The starting design is an antibody Fv that sits against a largely helical face of a head-tail connector protein from an unclassified Paracoccus. All structures and outcomes here are computed predictions, untested by experiment.

Target: MVQLVDLDEIKAALRIDGDDEDAALELLCEAVSEAVIAYLKSGADAFIEDGEVPSGAVVPNRVKVATIYWIGVLRRNPDNDTEGAFQLGYPPLPVVSMLYQMRDPALA

Starting design: VH: QVQLVQSGAEVKKPGSSVKVSCKASGGSFSFDAISWVRQAPGQGLEWMGSIVPIFDVQNYAQKFQGRVTITADESTSTAYMELSSLRSEDTAVYYCARLSLRYFDHWGQGTLVTVSS VL: DIQMTQSPSSVSASVGDRVTITCRASQGINNMLNWYQQKPGKAPKLLIYAASTLHSGVPSRFSGSGSGTDFTLTISSLQPEDFATYYCQQVPDILTFGQGTKVEIK

In silico complex, binder last:
């Protein structure tokens, strides 16, 4: 439902050519976007309202990069979860390291 | 298979800067999260910061914010950590380490940086 | 910030002894805790992740338990090669290590 990044942004950042993966990438984007919002908790309120990105709201670049990183992880290993990267509701540690400061009330 | 090889030991004066390199092989460097962790003599491990090279996104521990700069060069598969305004308390072994999805799975051999007059 | 407290700071034990090391988090971290072993002059090596999952190639005498705030690393029968310092690491925020526990054989 909600998407924090556009398909074009995902493909550019992950250096993906062509359209063969578009449906899979859209599904991953929805799943990862939901997980990122859950991780940020109230930190997402700056750009999420009623489960959607309001018209005119800007998703911070760091949130977009973390979302794309996570999509890239799942894309590379869709059937292999060798390190628990795809556990429910908790991000890979590189995503945590990108987003931790946005959970800080002093910066929100 | 993944290997991280760091630059050699350095002796520095207080107030100067040091730049330590970490060359990766055997992995997908651009998508790896590379972190720097230091260990002062007889002390524990202290995380300093990380980079994800493909996005050029750095994260720094608050203690080092403003003094540390972490960079990466995808063409040489090399990460760098530069620490400025060195003090004697910065004497430590500096490790680079690959942050997998749940833990540090590969470590460099460490680089001793000694800060003394 | 989540603080990690390890105890004891050191332990002296004989070969064959059971050794228990504890780590306490200042806030709940579910099972998001790792254990590392570091021998003198070497980089740390992962032993356990997700509180209780043994990393590939780690001897079965090592085990981890706990969740929430209190975690334990156990060496069921200490071997000479287990002389090392052991660190816990919390992972829900910025990758904080415990201060370490030195295990001395003898």
């Amino acid at each position: 439902m909600v998407q924090l990044v556009d398909l074009d942004e995902i493909k550019a950042a992950l250096r993906i050519d062509g359209d063969d993966e578009d449906a899979a990438l859209e599904l991953l984007c929805e799943a990862v976007s939901e997980a990122v919002i859950a991780y940020l908790k109230s930190g997402a309120d700056a750009f999420i309202e009623d489960g959607e990105v309001p018209s005119g709201a800007v998703v911070p670049n760091r949130v977009k990069v973390a979302t794309i990183y996570w999509i890239g992880v799942l894309r590379r290993n869709p059937d292999n979860d060798t390190e628990g990267a795809f556990q429910l509701g908790y991000p890979p540690l590189p995503v945590v390291s990108m987003l931790y400061q946005m959970r800080d009330p002093a910066l929100a | 298979q993944v290997q991280l090889v760091q630059s050699g030991a350095e002796v520095k004066k207080p107030g100067s800067s040091v730049k330590v390199s970490c060359k990766a092989s055997g992995g997908s460097f651009s998508f790896d999260a590379i972190s720097w962790v230091r260990q002062a003599p007889g002390q524990g491990l202290e995380w300093m910061g990380s980079i994800v090279p493909i996005f050029d996104v750095q994260n720094y521990a608050q203690k080092f914010q403003g003094r540390v700069t972490i960079t990466a060069d995808e063409s040489t598969s090399t990460a760098y950590m530069e620490l400025s305004s060195l003090r004697s308390e910065d004497t430590a072994v500096y490790y680079c380490a690959r942050l997998s999805l749940r833990y540090f799975d590969h470590w460099g051999q460490g680089t001793l940086v000694t800060v003394s007059s | 910030d989540i603080q990690m407290t390890q105890s004891p700071s050191s332990v002296s034990a004989s070969v064959g002894d059971r050794v228990t090391i504890t780590c306490r988090a200042s806030q709940g971290i579910n099972n998001m805790l790792n254990w590392y072993q570091q021998k003198p002059g070497k980089a740390p090596k992962l032993l356990i992740y997700a509180a209780s999952t043994l990393h590939s190639g780690v001897p079965s005498r090592f085990s981890g338990s706990g969740s929430g705030t209190d975690f334990t690393l156990t060496i069921s029968s200490l071997q000479p090669e287990d002389f090392a310092t052991y660190y816990c690491q919390q992972v829900p925020d910025i990758l904080t290590f415990g201060q370490g526990t030195k295990v001395e054989i003898k």

Numbering is sequential along each chain. Antibody residues are marked heavy or light, and unmarked residues belong to the target. Heavy CDR2 covers Val65, Ile68 and Tyr69, heavy CDR3 lies against Pro92, Leu93 and Pro94, and the light chain reaches Tyr90 and Tyr100.

What does heavy p.Asn59Trp/p.Leu101Pro do? The asparagine hydrogen-bonds to Arg62 and Ser97, while the leucine touches Val73, Ala85 and Pro92.

Result: The pair is predicted to be beneficial and becomes the current lead. Tryptophan gives up Arg62 but covers Pro94, Ser97 and Met98, still bonding to Ser97. Proline preserves a backbone hydrogen bond with Leu93. Broader packing or a stiffer loop could be responsible.

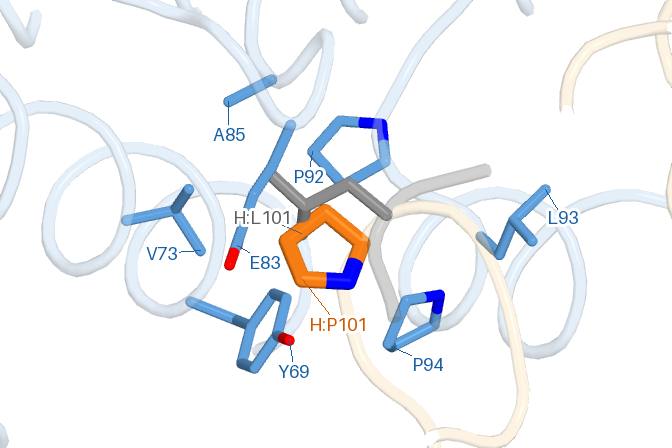
Heavy p.Leu101Pro near Val73, Pro92 and Leu93, with the old side chain gray, the new one orange and target residues blue. Dashes in these pictures mark polar contacts in a single prediction; the discussion ignores those that don't recur across predictions.

How does heavy p.Phe31Asp/p.Ile54Trp fare? Both old side chains touch Leu14, and the isoleucine also meets Arg15.

Result: This variant is predicted to be deleterious. Aspartate forms a salt bridge with Arg76, and tryptophan hydrogen-bonds to the Ala13 backbone. However, heavy Phe55 loses Val65, so the added bulk may disturb neighboring packing.

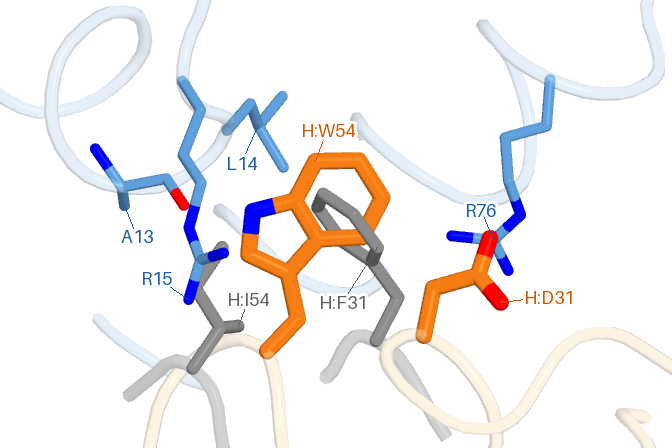
Heavy p.Phe31Asp/p.Ile54Trp with Ala13, Leu14, Arg15 and Arg76.

What follows from heavy p.Phe55Leu/p.Pro101Trp? The phenylalanine nestles among Ala13, Leu14, Val65, Ile68 and Tyr69, and the proline meets Val73, Glu83 and Pro92.

Result: The predicted effect is neutral, so the current lead stays. Leucine retains only Ala13 and Tyr69, while tryptophan reaches Leu74. A gain at one site may offset a loss at the other.

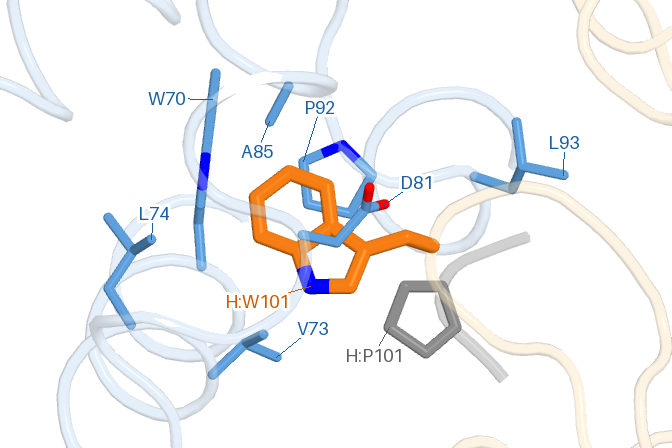
Heavy p.Pro101Trp beside Val73, Leu74 and Pro92.

What about heavy p.Phe55Tyr/p.Val57Ile, which alters that same phenylalanine and a valine touching Val65?

Result: Together they are predicted to be deleterious. Isoleucine adds Arg62, but tyrosine loses Leu14 and Tyr69. The hydroxyl may suit this nonpolar patch poorly, or the two larger side chains may crowd it.

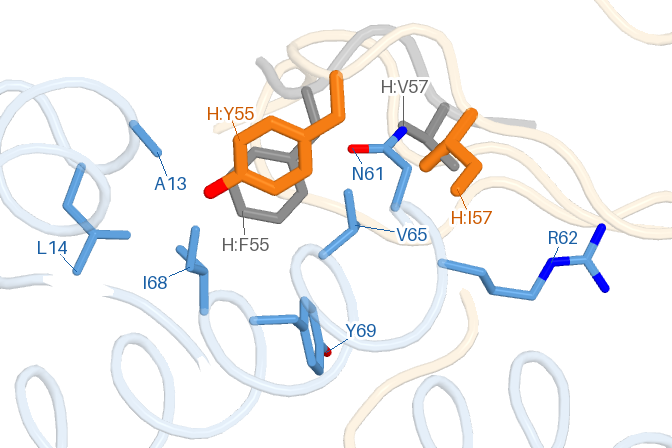
Heavy p.Phe55Tyr/p.Val57Ile among Arg62, Val65, Ile68 and Tyr69.

How does the interface take heavy p.Ile54Trp/p.Leu99Ile? The original isoleucine rests on Leu14 and Arg15, the leucine on Leu93 and Pro94.

Result: A deleterious effect is predicted. Tryptophan again bonds to Ala13 and the new isoleucine keeps leucine's partners, but heavy Pro101 loses Pro92 and light Leu95 loses Ser97. Either replacement might shift the surrounding loops.

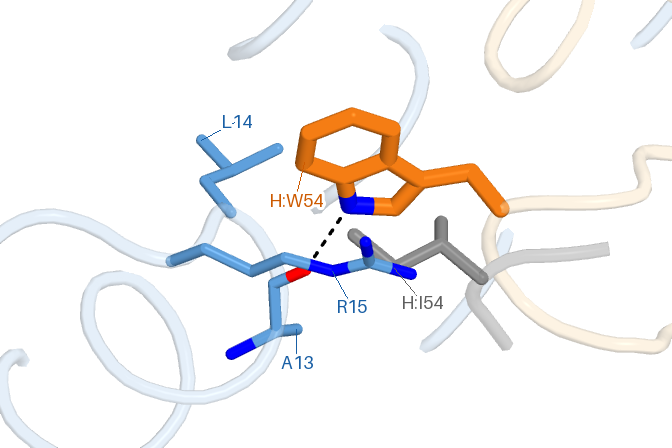
Heavy p.Ile54Trp beside Ala13, Leu14 and Arg15.

What happens with light p.Ile94Gly, which removes a side chain resting on Tyr100?

Result: It is predicted to be beneficial and joins the current lead. Glycine only grazes Tyr100, and light Asp93 loses its contact with that ring too. Lost contacts do not explain the gain, though glycine may relieve loop strain.

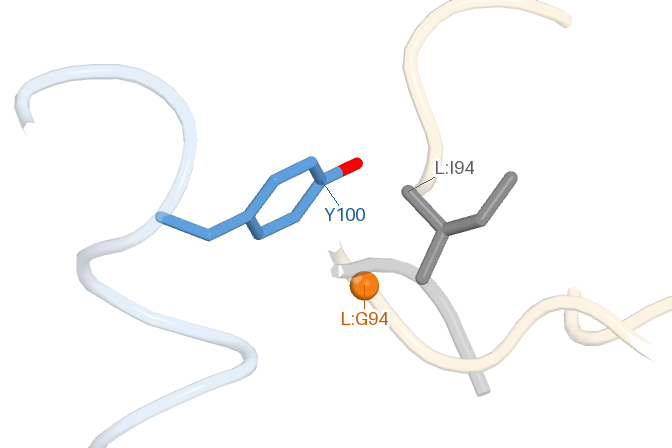
Light p.Ile94Gly next to Tyr100.

Where does heavy p.Pro101Leu/p.Arg102Tyr take the design? The proline now touches Pro92, while the arginine meets Ala85 and hydrogen-bonds to the Glu83 backbone.

Result: The combination is predicted to be deleterious. Leucine adds Val73, and tyrosine lies against Thr82 and Phe86 without the hydrogen bond. Losing that bond, the positive charge or proline's rigidity could outweigh the new packing.

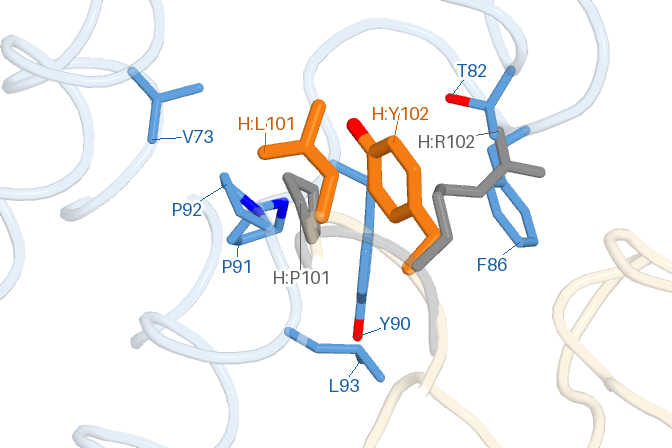
Heavy p.Pro101Leu/p.Arg102Tyr with Val73, Thr82, Phe86 and Pro92.

What comes of heavy p.Leu99Ile/light p.Met32Phe? The leucine contacts Leu93 and Pro94, and the methionine contacts Tyr90.

Result: The prediction is deleterious. Both new side chains keep those partners, and heavy Arg102 gains hydrogen bonds to the target backbone, so the contacts offer no clear reason.

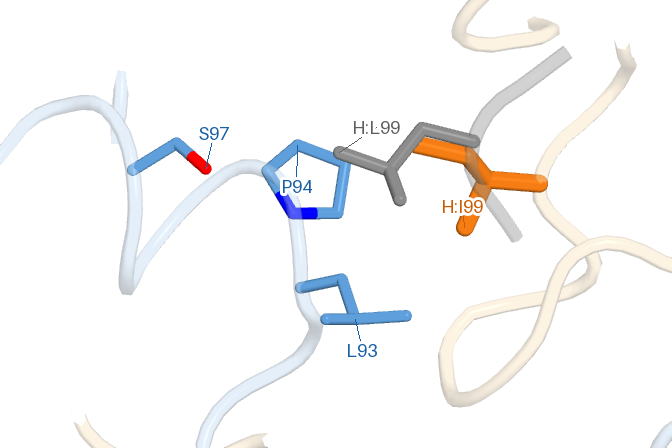
Heavy p.Leu99Ile near Leu93, Pro94 and Ser97.

What if heavy p.Ala33Lys lengthens a small side chain that sits against Pro94?

Result: This replacement is predicted to be strongly deleterious. Lysine hydrogen-bonds to Ser97 and the Pro94 backbone, but heavy Trp47, heavy Val52 and heavy Phe55 each lose a contact. A long, charged side chain probably fits badly in this confined space.

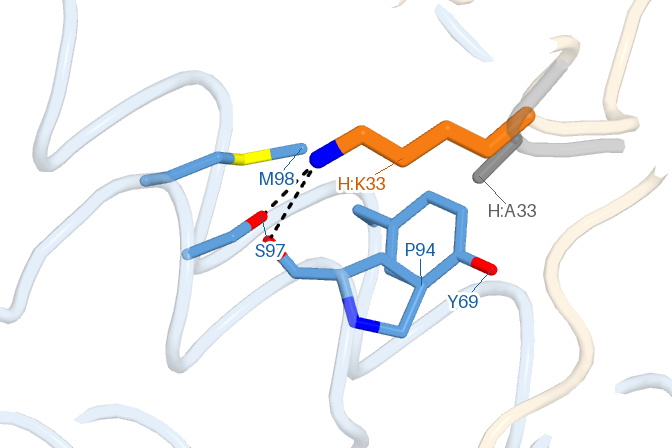
Heavy p.Ala33Lys among Tyr69, Pro94, Ser97 and Met98.

How does heavy p.Trp59Leu/p.Leu99Tyr compare? The tryptophan spans Pro94, Ser97 and Met98, and the original leucine meets Leu93 and Pro94.

Result: A strongly deleterious effect is predicted. Heavy Leu59 lacks the Pro94 contact and the Ser97 hydrogen bond, although tyrosine makes its own bond to Ser97. Reduced coverage, crowding by tyrosine or both may be the cause.

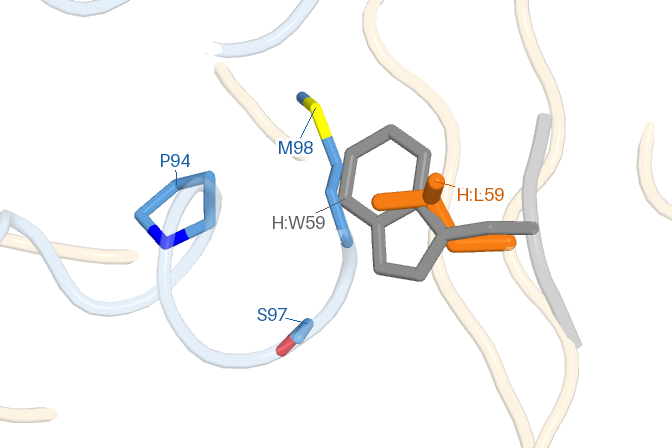
Heavy p.Trp59Leu against Pro94, Ser97 and Met98.

What is the effect of heavy p.Ile54Val/light p.Val91Leu? The isoleucine touches Leu14 and Arg15, and the light-chain valine touches Leu93.

Result: The variant is predicted to be neutral and is not kept. Heavy Val54 holds only Arg15, while light Leu91 stays on Leu93. Both sites seem to tolerate modest changes in aliphatic size.

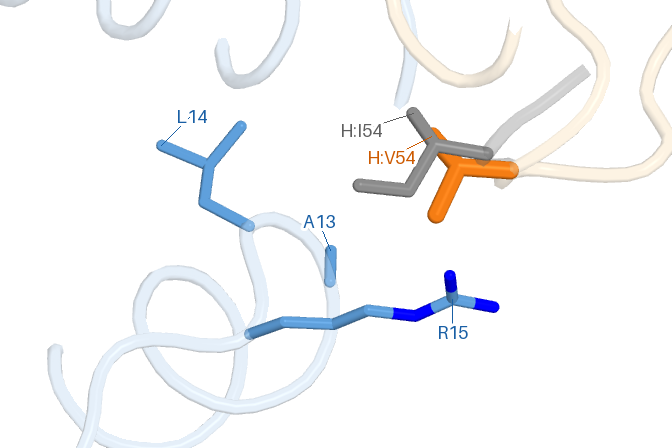
Heavy p.Ile54Val with Ala13, Leu14 and Arg15.

What does heavy p.Leu99Ile do alone, at the leucine facing Leu93 and Pro94?

Result: By itself it is predicted to be deleterious. Both contacts persist, while heavy Pro101 trades Pro92 for Val73. Branching nearer the backbone may reshape the loop, which could also contribute to the two earlier outcomes involving this replacement.

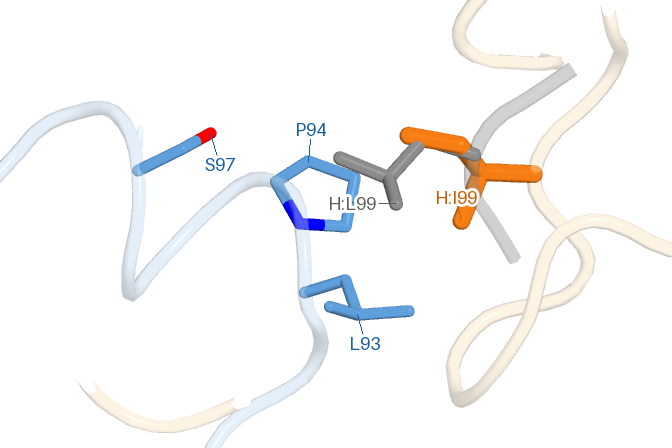
Heavy p.Leu99Ile facing Leu93, Pro94 and Ser97.

How about heavy p.Val52Ile/light p.Pro92Met? The valine touches Tyr69, and the proline rests on Tyr90 while its backbone hydrogen-bonds to Tyr39.

Result: Predicted to be beneficial, this variant becomes the current lead. Isoleucine stays on Tyr69, and methionine keeps the Tyr39 bond but leaves Tyr90. Heavy Phe31 gains Tyr69 and Gly72, and light Asp93 forms a salt bridge with Arg103. The benefit may come through these neighbors, and neither replacement can be credited alone.

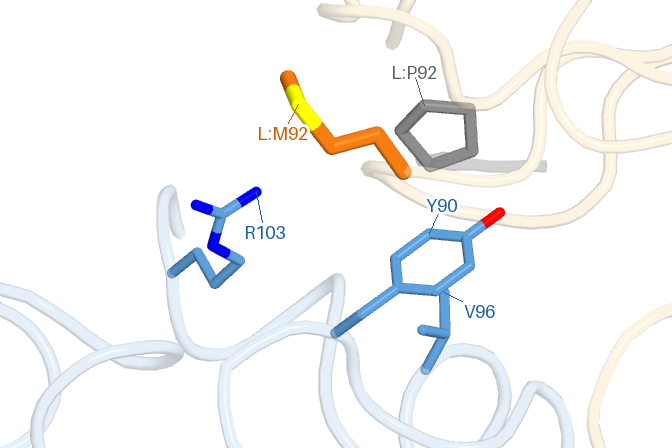
Light p.Pro92Met near Tyr90, Val96 and Arg103.

What changes with heavy p.Phe31Asp/p.Tyr103Phe? The phenylalanine now contacts Leu14, Tyr69, Gly72 and Arg76, while the tyrosine just brushes Leu93.

Result: The pair is predicted to be neutral, leaving the current lead in place. Aspartate only skims Tyr69 and Arg76, and heavy Phe103 remains marginal. The contacts do not explain why so much packing can go without an evident cost.

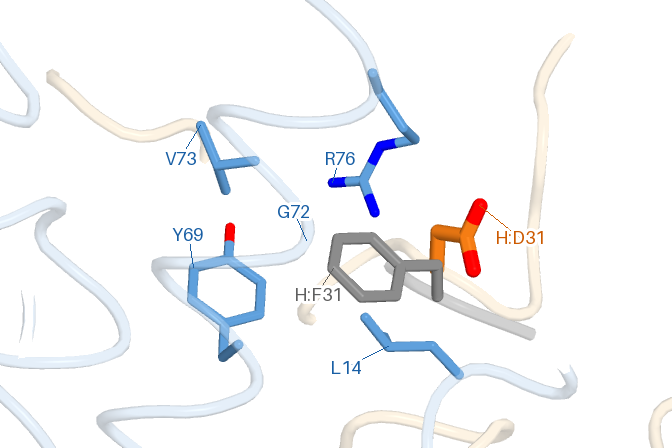
Heavy p.Phe31Asp with Leu14, Tyr69, Gly72 and Arg76.

How does the design respond to heavy p.Ile52Pro, at the isoleucine lying on Tyr69?

Result: It is predicted to be deleterious. Proline still meets Tyr69 and new contacts appear elsewhere, so the cost may lie in how its ring constrains the heavy CDR2 backbone.

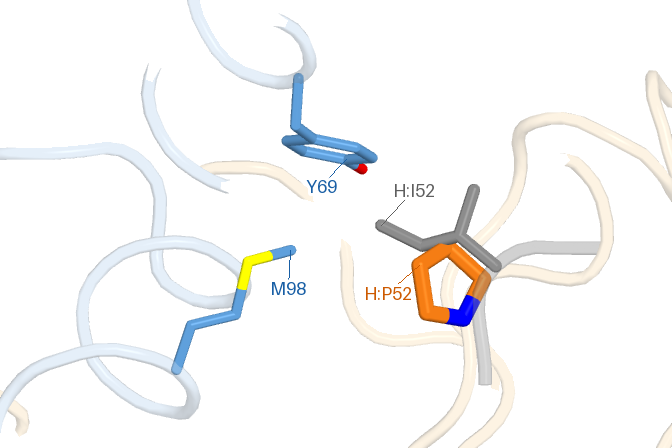
Heavy p.Ile52Pro beside Tyr69 and Met98.

The best design overall carries heavy p.Val52Ile/p.Asn59Trp/p.Leu101Pro and light p.Pro92Met/p.Ile94Gly. Together these replacements are predicted to be strongly beneficial relative to the start, and the interface is modelled with confidence.

Final design: VH: QVQLVQSGAEVKKPGSSVKVSCKASGGSFSFDAISWVRQAPGQGLEWMGSIIPIFDVQWYAQKFQGRVTITADESTSTAYMELSSLRSEDTAVYYCARLSPRYFDHWGQGTLVTVSS VL: DIQMTQSPSSVSASVGDRVTITCRASQGINNMLNWYQQKPGKAPKLLIYAASTLHSGVPSRFSGSGSGTDFTLTISSLQPEDFATYYCQQVMDGLTFGQGTKVEIK

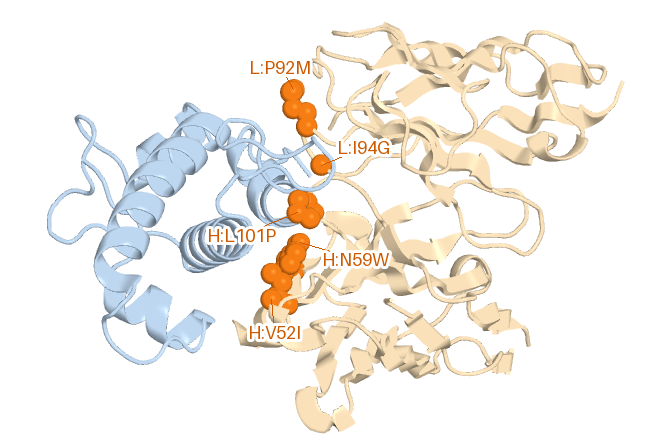
The final complex, with the target pale blue, the antibody pale orange and side chains that differ from the start as orange spheres.

Against this target, the predictions favor close, mostly nonpolar packing from Pro92 to Met98. That means a small heavy Ala33, a broad aromatic heavy Trp59, leucine at heavy position 99, and heavy Pro101 with its backbone bond to Leu93, although the tryptophan and proline are never tested singly. Around Val65 and Tyr69, they favor aliphatic heavy Ile52 and hydrophobic heavy Phe55, with a modest aliphatic side chain at heavy position 54 beside Arg15. In light CDR3 they favor glycine at position 94 and, less certainly, methionine at 92. Salt bridges from heavy Glu74 to Arg15 and light Asp93 to Arg103 accompany this packing.

The predictions argue against lysine at heavy 33, isoleucine at heavy 99 and proline at heavy 52. On evidence from paired replacements only, they also disfavor tryptophan at heavy 54 and tyrosine at heavy 55, 99 or 102. An extra hydrogen bond seems a poor trade here when it disturbs the surrounding fit.